# Nanobody substitutions against the nascent polypeptide-associated complex protein of Aeropyrum pernix

The nanobody covers two neighboring features of the Aeropyrum pernix nascent polypeptide-associated complex protein: an extended, glutamate-rich strand and a helical patch where nonpolar side chains lie beside an aspartate-bearing loop.

Target: MLPVNPRDLEKMMRRLGIKVEQLSADEARIVLGSGETMVFRSPTVIVMRAKGQPPMVYLVGDYTVEKPREETAAEITEEDVALVAEQAGVSMEEARKALEESGGDIAEAILRLKGEE

Starting nanobody: EVQLVESGGGVVQPGGSLRLSCAASGFTISMTTMYWYRQAAGIERELIAAIVPDGRAFYVDSVKGRFTISRDNSENTMYLQMNSLRAEDTGLYYCARFDKRPDSRTGRRRGYKSWGQGTLVTVSS

In silico complex, binder last:
Amino acid sequence: MLPVNPRDLEKMMRRLGIKVEQLSADEARIVLGSGETMVFRSPTVIVMRAKGQPPMVYLVGDYTVEKPREETAAEITEEDVALVAEQAGVSMEEARKALEESGGDIAEAILRLKGEE
Amino acid sequence: EVQLVESGGGVVQPGGSLRLSCAASGFTISMTTMYWYRQAAGIERELIAAIVPDGRAFYVDSVKGRFTISRDNSENTMYLQMNSLRAEDTGLYYCARFDKRPDSRTGRRRGYKSWGQGTLVTVSS
């Protein structure tokens, strides 16, 4: 692949009807499907736009990877209901109601059912 | 910014003891329900213990009598004292904060668990 400097690339793209815009940025972050984040410090940002196409964005520069802060929604599952029912000695129906009233907090639901408020 | 950092894991023989720590920042540990979970290889995380704001603790039957949860509010740190360890206690141990937030779509409160990265406990002969 021949080396092409950015000015030459921009000129070639304009001849093909592609608008090229170069931006300076202090930081860019890409949150990956894994939850990790690629963090670019002072990257070069190149935006290419062609009629009838979604814009394309290139990030050029070094990056580091930050691990995600792991956070999960506390959905009330059948496993949660079974645990509450077993630990509190109540029916599945009573356990589900307590979990719903506790916003999904298993410990709160168990203690509430045991009458230790 | 909420952060949870577990420590204290290691390799121990059956019958041994370990003390795990969960250092918290970005919130006050005594104001929320705090959990200990563990995860053996190839299995989903399982709840093992919790402590509620007023200091009451809950344990699943498999660890009751062997594990003790506690906290030091001045250090904003939760602990798990694990005694009489067994091979089946091997796994990655996580602390978690339970946080309730309003769900603007429904008006109901929705819970979230914020997790640390875990500390490995290996119990082997």

Numbering runs sequentially along each chain, not by an antibody scheme. The binder's CDR3 pairs with the backbone of target Glu70 to Ala74, while CDR1 and CDR2 meet target Asp105 and the helix that follows. All structures and outcomes here come from computation, not from experiment. The starting nanobody serves as the first lead.

## Design 1: Y112H

Binder Tyr112, in CDR3, lies against target Glu71 and Ala73. Histidine is predicted to be harmless here, and the lead is unchanged. It touches the same residues, suggesting that a smaller ring can cover this stretch of strand.

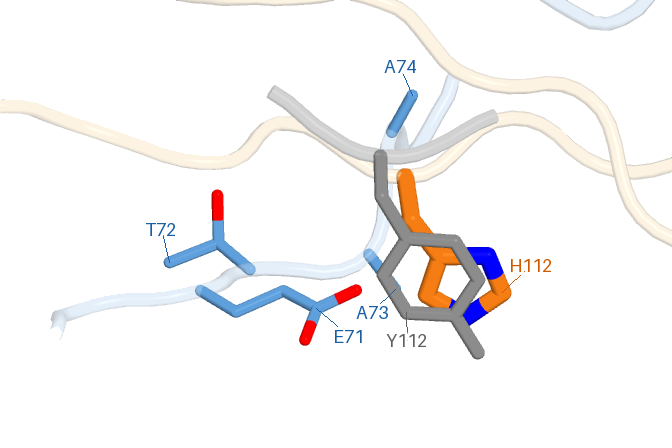
Y112H, with the old side chain in gray, the new one in orange and target Glu71 to Ala74 in blue. In every panel, a dashed line is a polar contact in that particular model; a bond that most other predictions lack is treated as absent in the text.

## Design 2: S114H

Ser114 in the binder's CDR3 only grazes target Glu70 and Glu71. The substitution is computed to be probably unfavorable and is dropped. Histidine hydrogen-bonds to Glu71, but binder Arg45 loses its salt bridge with Glu70, so the added bulk may disturb its surroundings.

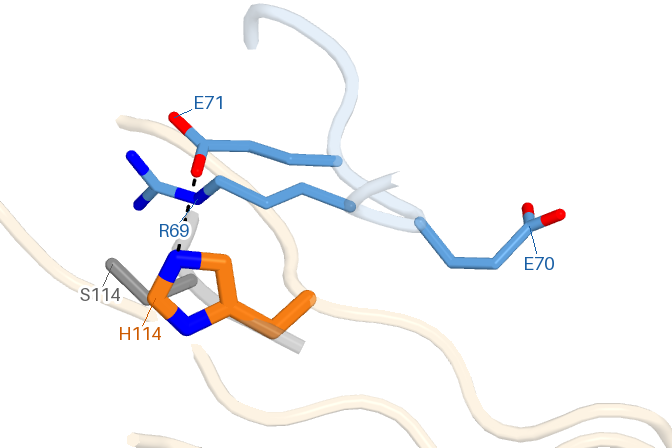
S114H beside target Arg69, Glu70 and Glu71.

## Design 3: F98Q

Binder Phe98, in CDR3, rests on target Ala74, Gly104 and Asp105, spanning strand and loop. With glutamine, the design is predicted to bind worse and is set aside. It cannot be placed reliably on the target, so loss of the ring's packing is only a plausible explanation.

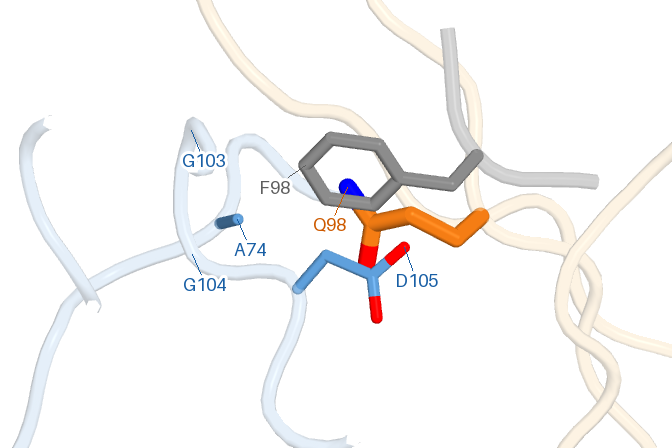
F98Q near target Ala74, Gly104 and Asp105.

## Design 4: T33H/K113S

Binder Thr33, in CDR1, hydrogen-bonds to target Asp105, while Lys113 in CDR3 pairs backbone to backbone with target Thr72. Together the substitutions are predicted to impair binding severely, and neither is kept. The modelled arrangement is too uncertain to show new contacts. Histidine may crowd Asp105, but either change could be responsible.

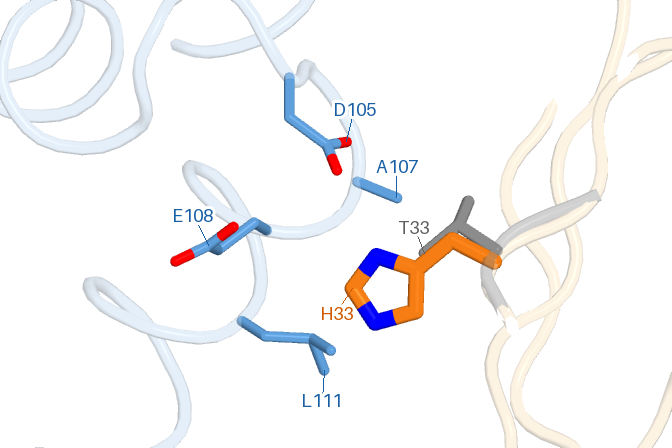
T33H near target Asp105 and Ala107, with the old binder overlaid on the new pose.

## Design 5: D99V/K113Y

In CDR3, binder Asp99 has no lasting target contact, and Lys113 holds target Thr72 through its backbone. This design is predicted to bind far better and becomes the current lead.

Tyr113 preserves the backbone bond and also leans on target Ala74, while Val99 just reaches target Glu71. The ring may add useful packing, and removing aspartate may ease repulsion from the acidic strand. Neither substitution is tested alone, so the credit belongs to the pair.

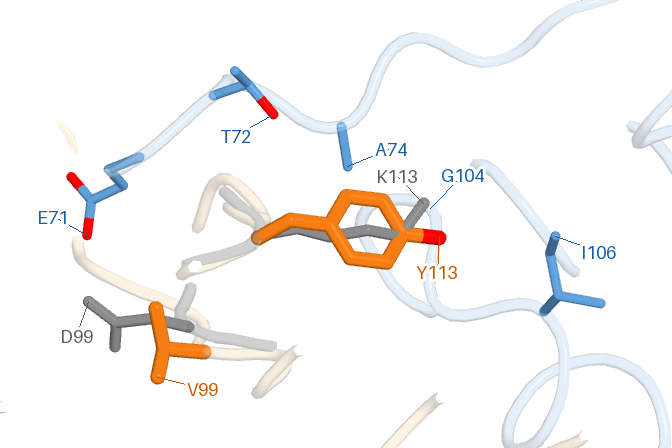
D99V/K113Y with target Glu71, Thr72, Ala74, Gly104 and Ile106.

## Design 6: F98H/Y112F

In the current lead, binder Phe98 bridges target Ala74, Gly104 and Asp105, and binder Tyr112 runs along target Glu71 to Ala73. The pair is predicted to destabilize the complex and is not retained.

Phe112 keeps the tyrosine's contacts. His98 hydrogen-bonds to the target Gly103 backbone but leaves Ala74 and Gly104, and binder Thr33 loses its bond to Asp105. This points toward position 98 without isolating it.

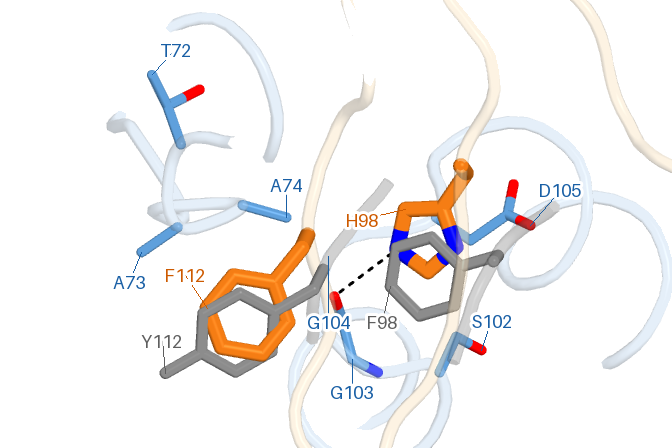
F98H/Y112F with target Thr72 to Ala74 and Ser102 to Asp105.

## Design 7: M31R

Binder Met31, in CDR1, makes no persistent contact with the target. Arginine is predicted to be harmless, and the lead stays as it is. The new side chain also finds no steady partner, which probably explains why its charge matters little.

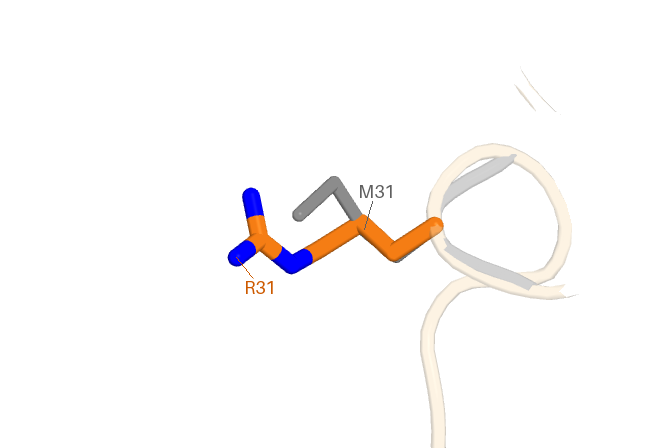
M31R, with the old binder overlaid on the new pose and no target residue near enough to draw.

## Design 8: G111N

The backbone of binder Gly111, in CDR3, hydrogen-bonds to those of target Ala74 and Gly103. The substitution is computed to be neutral and is not carried forward. Asparagine keeps the Ala74 pairing and still bonds to the Gly103 backbone, so it seems to offer an even exchange.

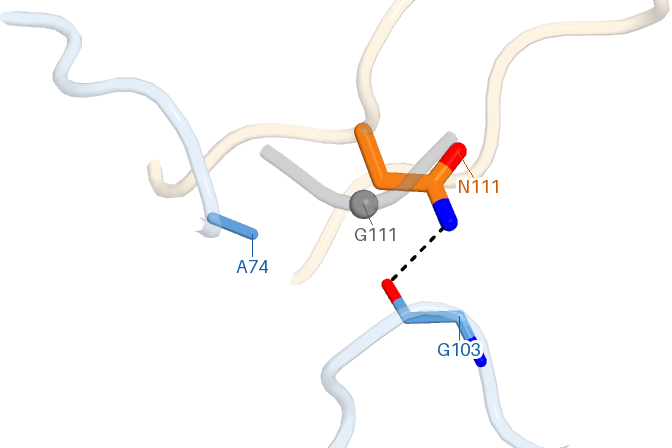
G111N beside target Ala74 and Gly103.

## Design 9: R56I

Binder Arg56, in CDR2, touches target Leu111 and forms a salt bridge with target Glu116. Isoleucine is predicted to leave binding about the same, so arginine stays. The Leu111 contact survives without the salt bridge, suggesting that nonpolar contact is enough here.

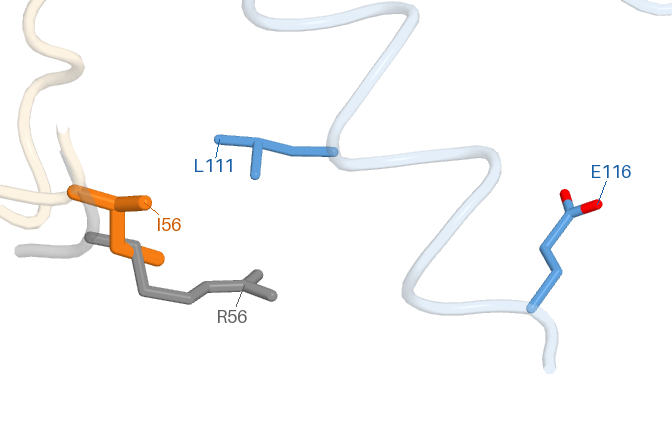
R56I with target Leu111 and Glu116.

## Design 10: F98H

Binder Phe98, seated against target Ala74, Gly104 and Asp105, now changes to histidine by itself. The substitution is predicted to be harmful, and the lead keeps phenylalanine.

Histidine hydrogen-bonds to the backbone of target Gly103 and Asp105 but gives up Ala74 and Gly104. Binder Thr33 again loses its bond to Asp105. New polar bonds apparently fail to repay the lost packing, a reading that also fits glutamine.

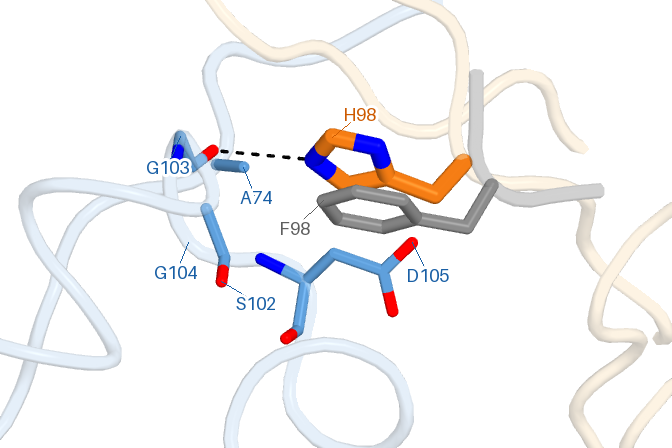
F98H near target Ala74 and Ser102 to Asp105, with the old binder overlaid on the new pose.

## Design 11: A57T

Binder Ala57, in CDR2, has no regular partner on the target. Threonine is predicted to be slightly helpful and joins the current lead. It has no regular partner either, although binder Asp61 gains a hydrogen bond to target Gln87. That bond also appears in the neutral designs 7 and 9, so the contacts leave the gain unexplained.

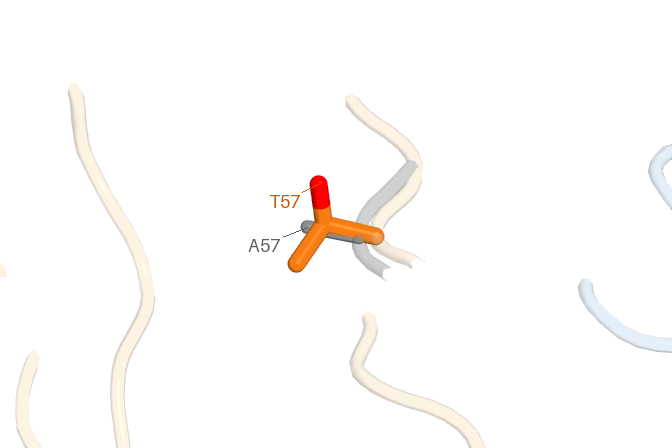
A57T, with the old binder overlaid on the new pose and no target residue within drawing range.

## Design 12: V52L/F98H

Binder Val52, in CDR2, meets target Ala107 and Leu111, while binder Phe98 covers target Ala74, Gly104 and Asp105. This combination is computed to be unfavorable and is discarded. Leucine keeps the valine's contacts, whereas His98 again trades Ala74 and Gly104 for a bond to the target Gly103 backbone. Given design 10, histidine is the likely cause.

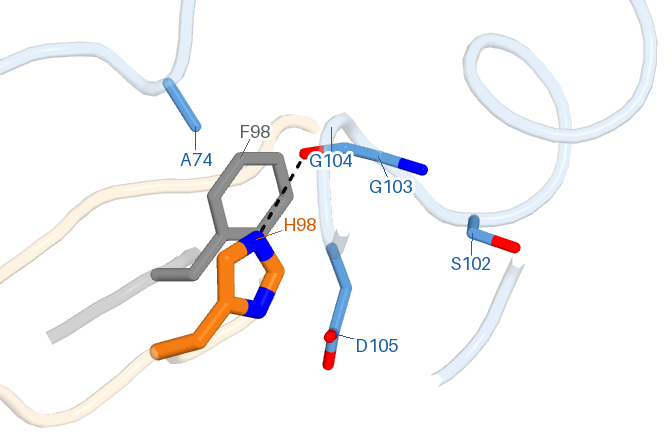
F98H beside target Ala74 and Ser102 to Asp105.

## Design 13: R109V

Binder Arg109, in CDR3, does not consistently reach the target. Valine is predicted to improve binding slightly, making this design the current lead. It brushes target Gly103, and binder Phe98 now contacts that glycine too. The smaller side chain may let CDR3 settle closer to the loop.

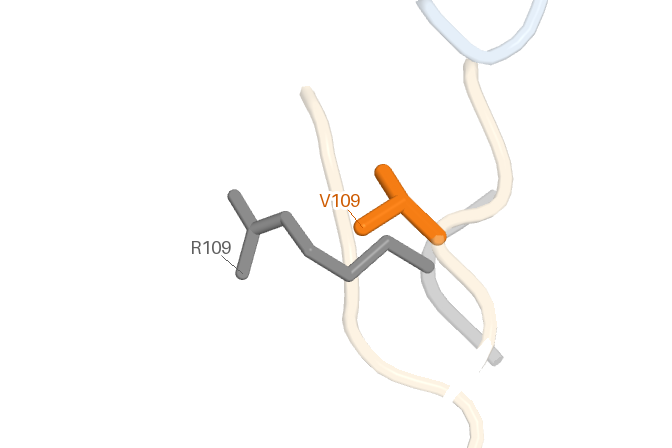
R109V, with the old binder overlaid on the new pose and no target residue close enough to show.

## Design 14: T33N

Binder Thr33 both touches and hydrogen-bonds to target Asp105. The asparagine variant is predicted to bind worse, so threonine remains. Asn33 keeps the hydrogen bond but shifts its packing to target Ala107, which binder Val52 no longer contacts. Binder Phe98 also loses target Gly103. The longer side chain probably unsettles its neighbors.

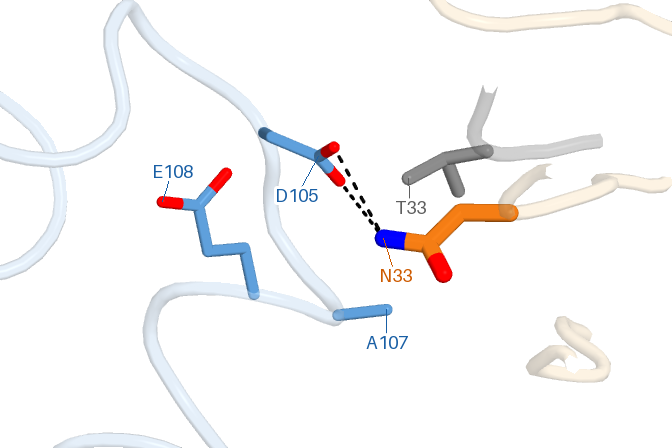
T33N with target Asp105, Ala107 and Glu108.

## The resulting nanobody

The best of the series is design 13, which carries A57T/D99V/R109V/K113Y. It is predicted to bind far better than the start, with moderate confidence in the modelled interface.

Final sequence: EVQLVESGGGVVQPGGSLRLSCAASGFTISMTTMYWYRQAAGIERELIAAIVPDGRTFYVDSVKGRFTISRDNSENTMYLQMNSLRAEDTGLYYCARFVKRPDSRTGRVRGYYSWGQGTLVTVSS

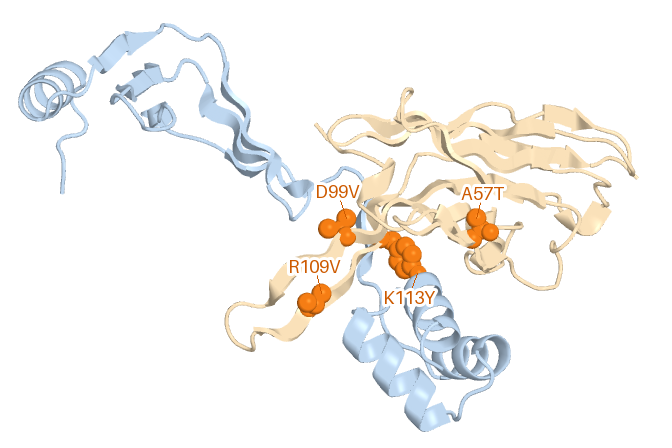
The final complex, with the target in pale blue, the binder in pale orange and the A57T/D99V/R109V/K113Y side chains as orange spheres.

## What this target wants from a binder

Along the target strand, the predictions favor backbone pairing from binder positions 111, 113 and 115 to target Ala74, Thr72 and Glu70. The largest computed gain comes with aromatic Tyr113 and nonpolar Val99 together. Position 112 tolerates histidine and 111 asparagine, while 114 is probably best left as serine.

Around target Asp105, the predictions favor a nonpolar aromatic ring at binder position 98 and a compact, hydrogen-bonding threonine at 33, alongside the untested Tyr35. Glutamine or histidine at 98 and asparagine at 33 are best avoided, even where they offer hydrogen bonds.

On the helical patch, binder positions 47, 52, 56 and 58 supply nonpolar contact with target Ile106, Ala107, Ile110 and Leu111, and the charge at 56 appears dispensable. At the margins, binder Thr57 and Val109 bring small predicted gains.